Side-chain swaps in a minibinder for a Paenibacillus MPN domain-containing protein

The target is an MPN domain-containing protein from Paenibacillus.

Target sequence: MKSQLLHITTQAYDRLIASCLEALPREACGILTGEQDIGKIIDVAAISNVHPSPSAAFAFAPDDWVKAYYRMQKSRQSLLGFFHSHPTSPPHPSTADELGIHTDDLLLSYWIISLQQPLQPEIQAYCYMNGCFQPAQWAIAD

Starting binder sequence: MKDFPPRTPEEEEMQLEEALRRLRERGLKAGPPQSLFTLEEIMRMMDEVFDEVMPMMARLLGQ

A model of the two together, with the target as the first chain:
């Protein structure tokens, strides 16, 4: 089975990293949007993290989630994935991540950004397949 | 989502405020991953609400 190569534009990548750094020491979270046909992420919408323990977990503020979805639809983009950051841990799914929102039906990607070393962010993308998060390769493509 | 005429920033804010009200009435009180609804259910709810709100706004503006 061939691996899916996920694509993200330079502008979206830079926004992703900036959003994660700006949230420190809290976990950043949000959605990744773009063109469904080619699966290229061209935009990033950070969503406020309203989890009671925001340095170690995330939860979308409902109003910001709805606004991001609306703007995505107005721009005729599709939801391609989710992201969140780990301020002090590797970019691997936690137990909470394993039990959280995901679905095989939408073929979404899940991006985790580790800021253990904020000057050297470590990024890992995943697809949810066969009941688990499986690492996916990604590349910047303009 | 259906195409609609261009909107002013004020009209967009009114649409979003009404959409938020309708979603809260349907029980959407938390976003992922804290929601009681699956992702598919949430997206369907949002699509339905936006489809309701967009024609309503066009009608109020005489379009």
């Amino acid at each position: 089975m061939k691996s899916q190569l996920l694509h993200i534009t330079t502008q979206a990548y830079d926004r992703l990293i900036a959003s994660c750094l700006e949230a420190l020491p809290r976990e950043a979270c949000g959605i990744l949007t773009g063109e469904q046909d080619i699966g290229k992420i061209i935009d990033v919408a950070a969503i406020s993290n309203v989890h009671p323990s925001p340095s170690a977990a995330f939860a979308f503020a409902p109003d910001d989630w709805v606004k991001a979805y609306y703007r995505m639809q107005k721009s005729r983009q599709s939801l391609l994935g989710f992201f969140h950051s780990h301020p002090t841990s590797p970019p691997h799914p936690s137990t909470a991540d394993e039990l959280g929102i995901h679905t095989d039906d939408l073929l979404l990607s899940y991006w985790i950004i580790s800021l253990q070393q904020p000057l050297q962010p470590e990024i890992q993308a995943y697809c949810y397949m066969n009941g688990c998060f499986q690492p996916a390769q990604w590349a910047i493509a303009d | 989502m259906k195409d609609f005429p261009p909107r002013t920033p004020e009209e967009e804010e009114m649409q979003l405020e009404e959409a938020l009200r309708r979603l809260r009435e349907r029980g959407l009180k938390a976003g992922p991953p804290q929601s009681l609804f699956t992702l598919e259910e949430i997206m369907r709810m949002m699509d339905e609400v936006f489809d309701e709100v967009m024609p309503m706004m066009a009608r109020l503006l005489g379009q």

All structures and binding outcomes here are computed predictions, not measurements.

1. The first design makes the swap Q15F in the binder's first helix, where Gln15 hydrogen-bonds to target Tyr70. The variant is predicted to bind far more strongly than the starting sequence. Phe15 packs against Tyr70, suggesting that this tyrosine is better served by an aromatic neighbor than by a hydrogen bond. This design becomes the parent sequence, the best so far and the basis for further swaps.

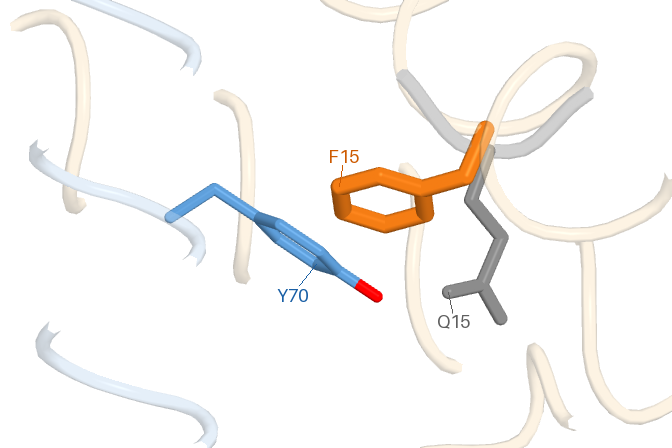
Q15F beside target Tyr70, with the old side chain in gray, the new one in orange and the target in blue. Only one of the repeated predictions is pictured each time, with dashes for its possible hydrogen bonds; the description keeps to bonds found in a majority of the models.

2. F50L changes a residue in the binder's second helix that lies against target Val66, Tyr69 and Tyr70. As a result, much predicted affinity is lost. Leu50 keeps only the Tyr69 contact, so leucine is probably too small to span this hydrophobic patch.

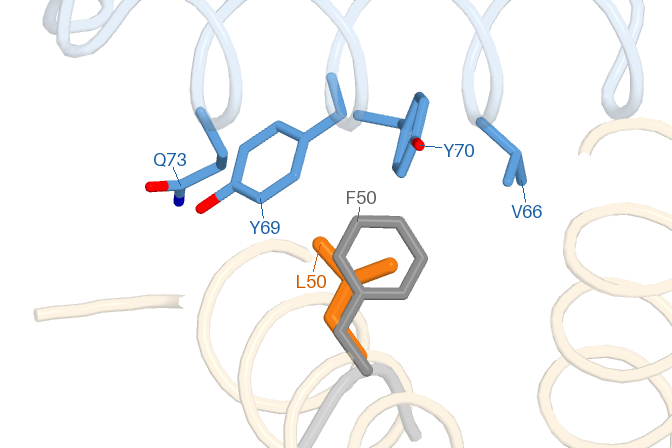
F50L with target Val66, Tyr69, Tyr70 and Gln73.

3. F15S puts serine in place of the binder ring resting on target Tyr70. The expectation is that this greatly weakens binding. Ser15 makes no lasting contact, and binder Glu12 loses a salt bridge to target Arg71. A small polar side chain apparently cannot cover the tyrosine.

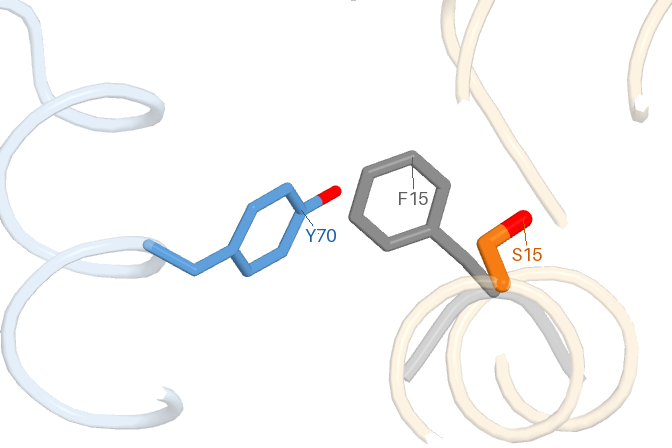
F15S with target Tyr70.

4. D47L replaces a second-helix aspartate that hydrogen-bonds to target Tyr69 and Gln73 and also leans on Tyr69. In the model, the variant binds far less strongly than the parent sequence. Leu47 touches both residues but cannot hydrogen-bond through its side chain, which likely explains the drop.

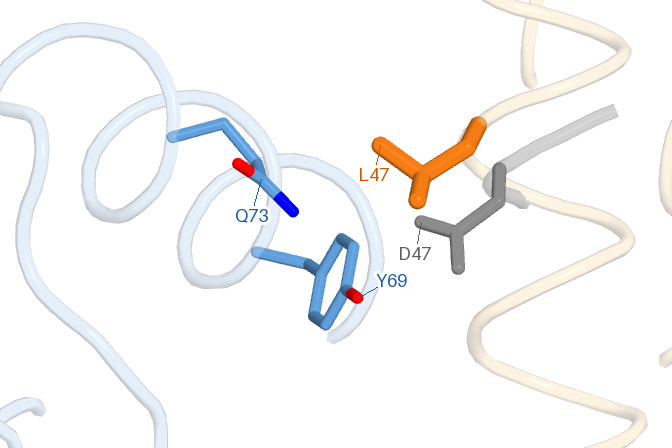
D47L with target Tyr69 and Gln73.

5. E40I alters a second-helix glutamate that hydrogen-bonds to target Thr103. With this swap, computed affinity falls sharply. Ile40 nestles against target Phe82, Leu106 and Leu108, but the binder shifts, and its Leu16 and Leu23 leave target Tyr70 and Val66, respectively. The new hydrophobic contacts may come at the expense of the overall fit.

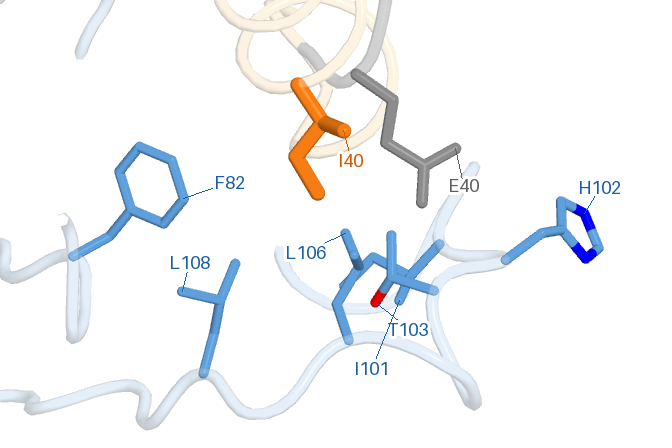
E40I with target Phe82, Thr103, Leu106, Leu108 and neighboring residues.

6. M1Y changes the binder's first residue, a loop methionine with no stable target contact. The prediction is that binding stays about the same. Tyr1 finds no lasting partner either, so its ring presumably adds nothing, and Met1 stays.

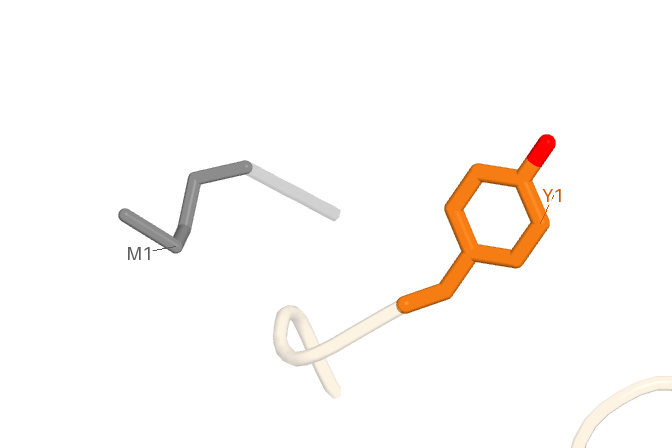
M1Y, with the old binder laid onto the new pose and no target residue near enough to draw.

7. G31A adds a methyl group to a binder loop glycine that grazes target Ala59, Phe60 and Pro62. The modelled variant seems to bind about as strongly as the parent sequence. Ala31 holds no steady contact, suggesting that those light touches matter little. The swap is not kept.

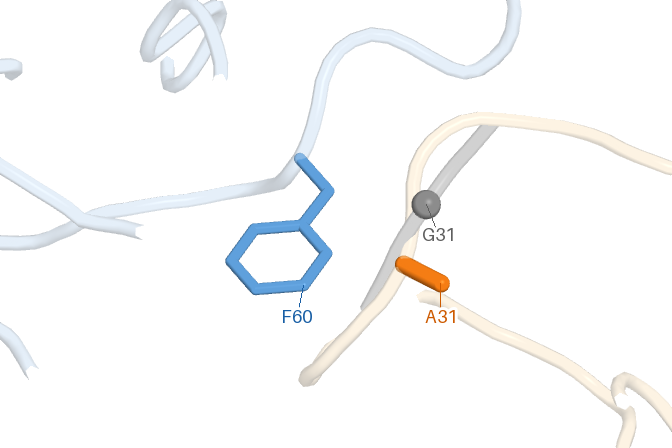
G31A with target Phe60.

8. R7Y replaces an arginine in the binder's opening loop that has no regular partner on the target. As a result, predicted affinity is gained. Tyr7 only brushes target Tyr70, while binder Glu12 gains a hydrogen bond to that residue and binder Leu39 meets target Leu79. The benefit may be indirect, as the contacts of Tyr7 hardly explain it. R7Y joins Q15F in the parent sequence.

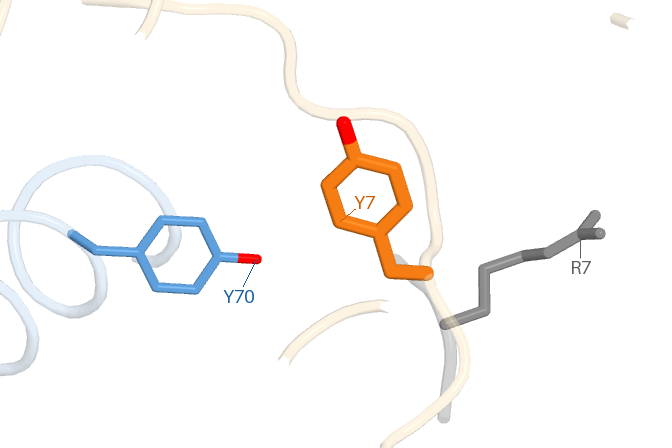
R7Y with target Tyr70.

9. L16G removes a first-helix side chain that sits against target Lys67 and Tyr70. This is expected to weaken binding greatly. The binder can no longer be placed reliably on the target, so no new contacts can be read. Glycine probably costs both hydrophobic packing and helix stability.

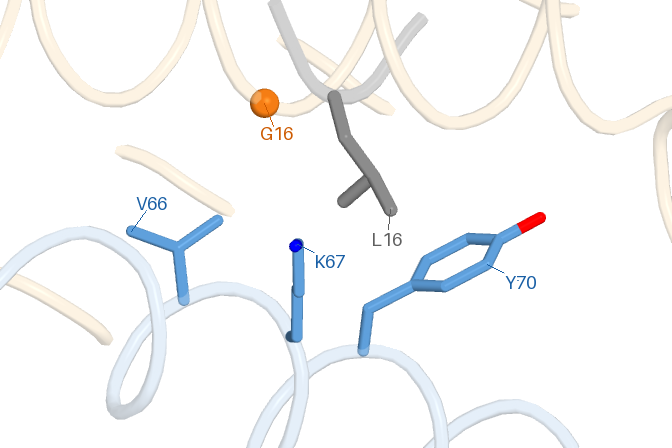
L16G with target Val66, Lys67 and Tyr70.

10. F50V puts a short, branched side chain where binder Phe50 spans target Val66, Tyr69 and Tyr70. The variant is predicted to bind far less strongly than the parent sequence. Val50 merely skims target Gln73. As with leucine, being hydrophobic seems insufficient without the reach of the ring.

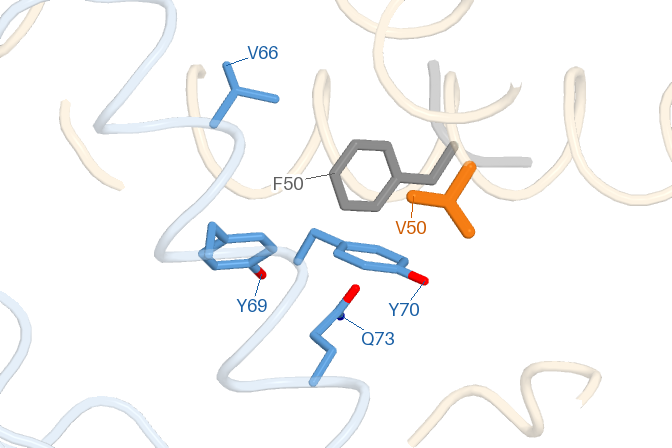
F50V with target Val66, Tyr69, Tyr70 and Gln73.

11. G31I enlarges binder Gly31, which in the current parent sequence makes a backbone-to-backbone hydrogen bond with target Phe60. Computed affinity is neither clearly gained nor lost. Ile31 packs against target Phe60, Trp65 and Ile101, and the contacts do not explain why this brings no benefit. Glycine is retained.

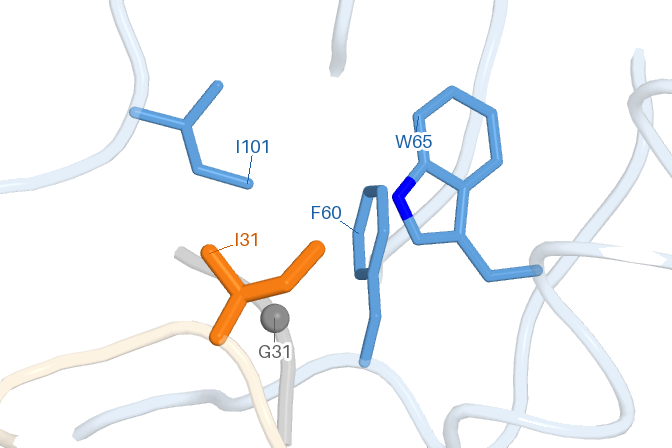
G31I with target Phe60, Trp65 and Ile101.

12. F50T exchanges the binder ring covering target Val66, Tyr69 and Tyr70 for threonine. The expectation is that binding becomes much weaker. Like valine, Thr50 makes only glancing contact with target Gln73. Since polar and nonpolar replacements both suffer, loss of the large ring is the likely common cause.

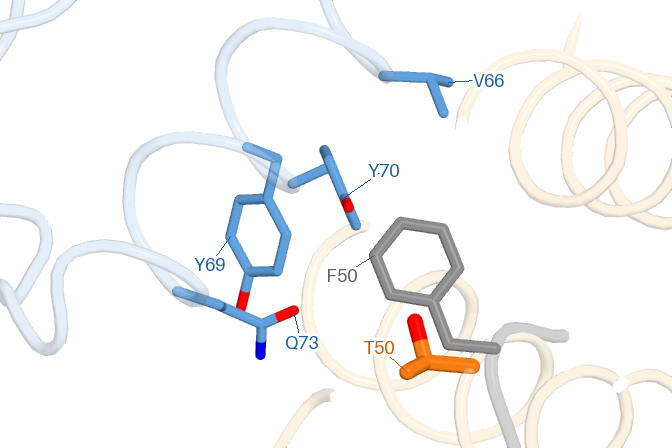
F50T with target Val66, Tyr69, Tyr70 and Gln73.

13. M1I changes binder Met1, which now lies against target Arg76 and Gln77. In the model, the variant binds about as strongly as the parent sequence. Ile1 keeps only the Arg76 contact, so the side chain at this end seems to matter little. The swap is not carried forward.

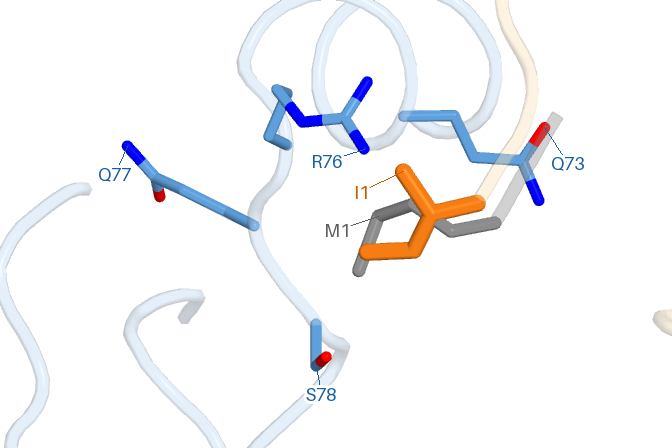
M1I with target Gln73, Arg76, Gln77 and Ser78.

14. G31L places leucine at the binder glycine whose backbone hydrogen-bonds to target Phe60. Predicted affinity is essentially unchanged by the swap. Leu31 makes no persistent contact, and glycine stays. Alanine, isoleucine and leucine all fare alike, which suggests a tolerant loop position.

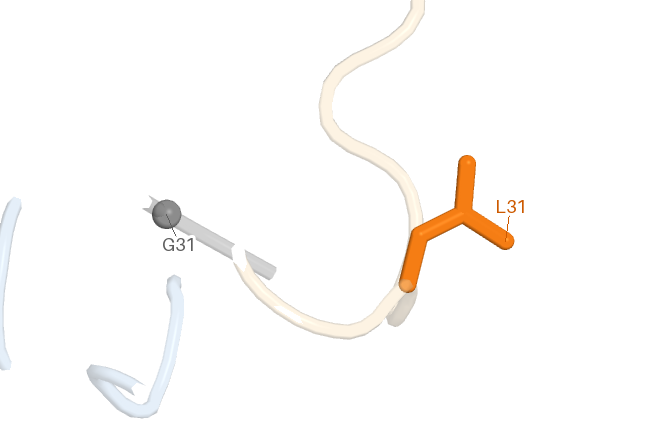
G31L, with the old binder laid onto the new pose and no target residue near enough to draw.

15. D47V removes the binder carboxylate that hydrogen-bonds to target Tyr69 and Gln73. The prediction is that this weakens binding. Val47 scarcely reaches Tyr69, and as with leucine, the missing hydrogen bonds are the probable cost.

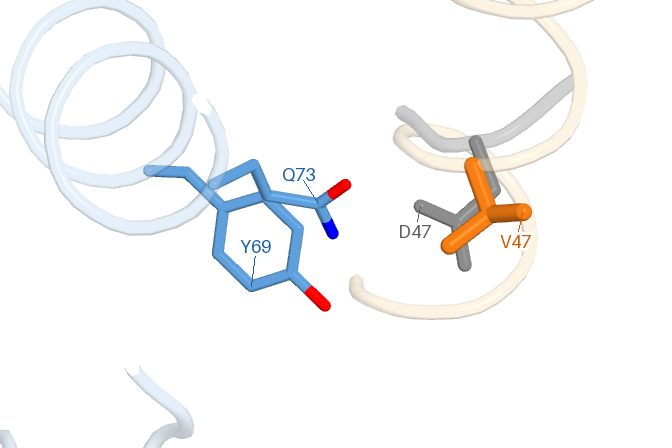
D47V with target Tyr69 and Gln73.

16. L16P puts proline into the first helix, where binder Leu16 contacts target Lys67 and Tyr70. The variant is expected to bind far less strongly than the parent sequence. As with glycine, no trustworthy bound arrangement emerges. Proline lacks the backbone amide hydrogen used in a helix, so it probably disturbs the fold as well as the packing.

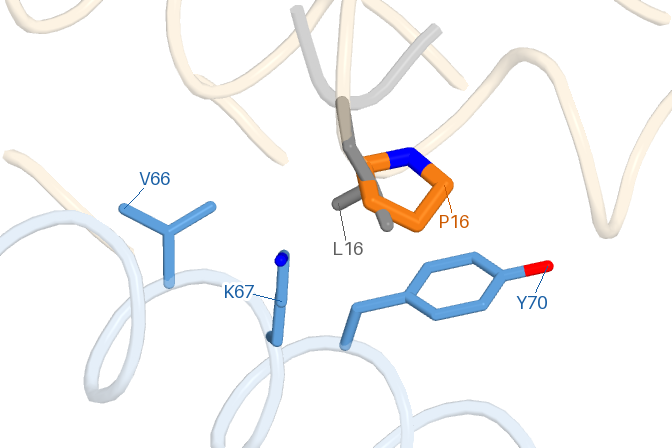
L16P with target Val66, Lys67 and Tyr70.

17. I42Q replaces a second-helix isoleucine that rests on target Trp65. As a result, computed affinity rises. Gln42 hydrogen-bonds to Trp65, while binder Pro32 gains packing against that tryptophan and a backbone hydrogen bond with target Phe60. Glutamine plausibly satisfies the indole NH while other binder residues cover the ring. I42Q enters the parent sequence.

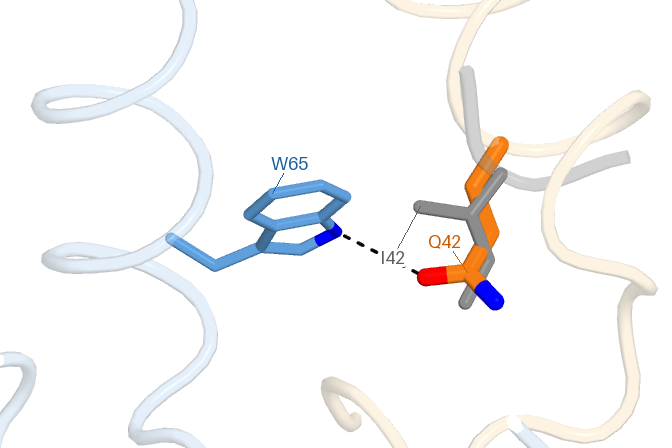
I42Q with target Trp65.

18. F4M changes a phenylalanine in the binder's opening loop that lies across target Tyr70, Gln73 and Lys74. This is expected to leave binding about the same. Met4 touches the same residues, so a flexible hydrophobic chain can apparently stand in for the ring. Phe4 is retained.

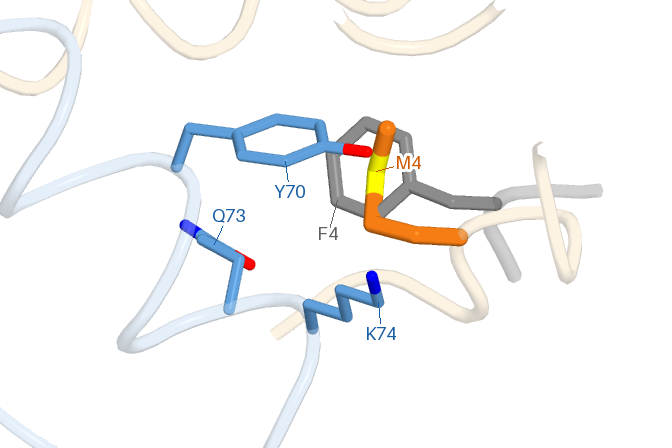
F4M with target Tyr70, Gln73 and Lys74.

19. D47M sets a long nonpolar side chain where binder Asp47 hydrogen-bonds to target Tyr69 and Gln73. The modelled variant binds less strongly than the parent sequence. Met47 only grazes Tyr69, the binder shifts, and its Arg24 loses a salt bridge to target Asp63. Together with leucine and valine, this points to a need for hydrogen bonding here.

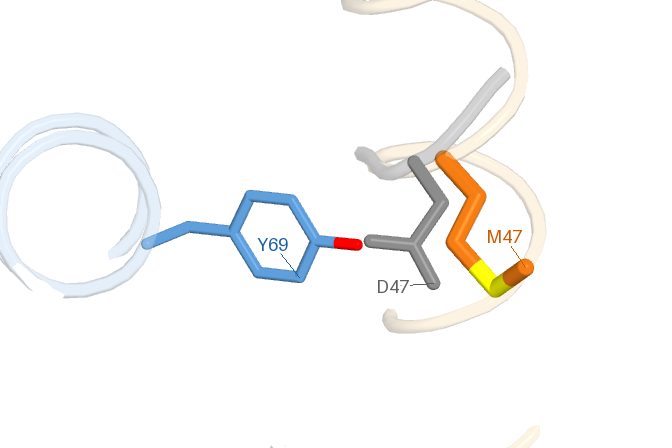
D47M with target Tyr69, the old binder laid onto the new pose.

The best design overall is Q15F/R7Y/I42Q, from design 17. It is predicted to bind far more strongly than the starting sequence, and its interface is modelled with confidence.

Final binder sequence: MKDFPPYTPEEEEMFLEEALRRLRERGLKAGPPQSLFTLEEQMRMMDEVFDEVMPMMARLLGQ

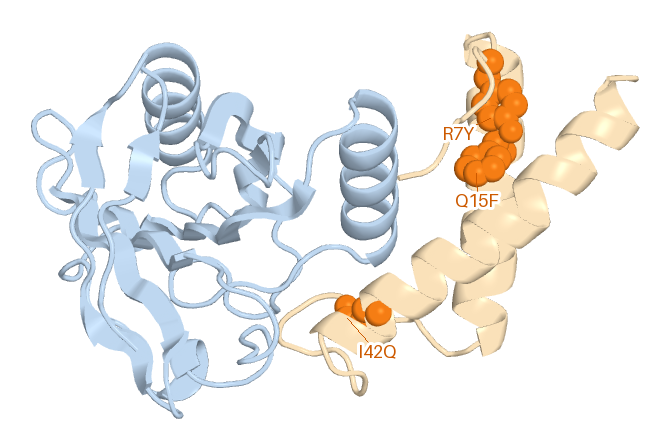
The final complex, with the target in pale blue, the binder in pale orange and the side chains that differ from the start as orange spheres.

The predictions favor a binder that covers the target helix bearing Trp65, Val66, Tyr69 and Tyr70 with large hydrophobic side chains. On the binder, that means an aromatic ring at position 15 against target Tyr70, a helix-friendly leucine at 16, and phenylalanine at 50 reaching across target Val66, Tyr69 and Tyr70. They also favor hydrogen-bond partners for that helix's polar groups: binder Asp47 for target Tyr69 and Gln73, and binder Gln42 for target Trp65. Binder Glu40, paired with target Thr103, is preferred to isoleucine, and binder Tyr7 helps for less evident reasons.

Binder positions 1, 4 and 31 accept the swaps tried without a clear predicted gain. The predictions argue against shrinking binder residues 15 or 50, putting glycine or proline at 16, and trading the acidic side chains at 40 and 47 for hydrophobic ones, even where the replacement finds new surface to pack against.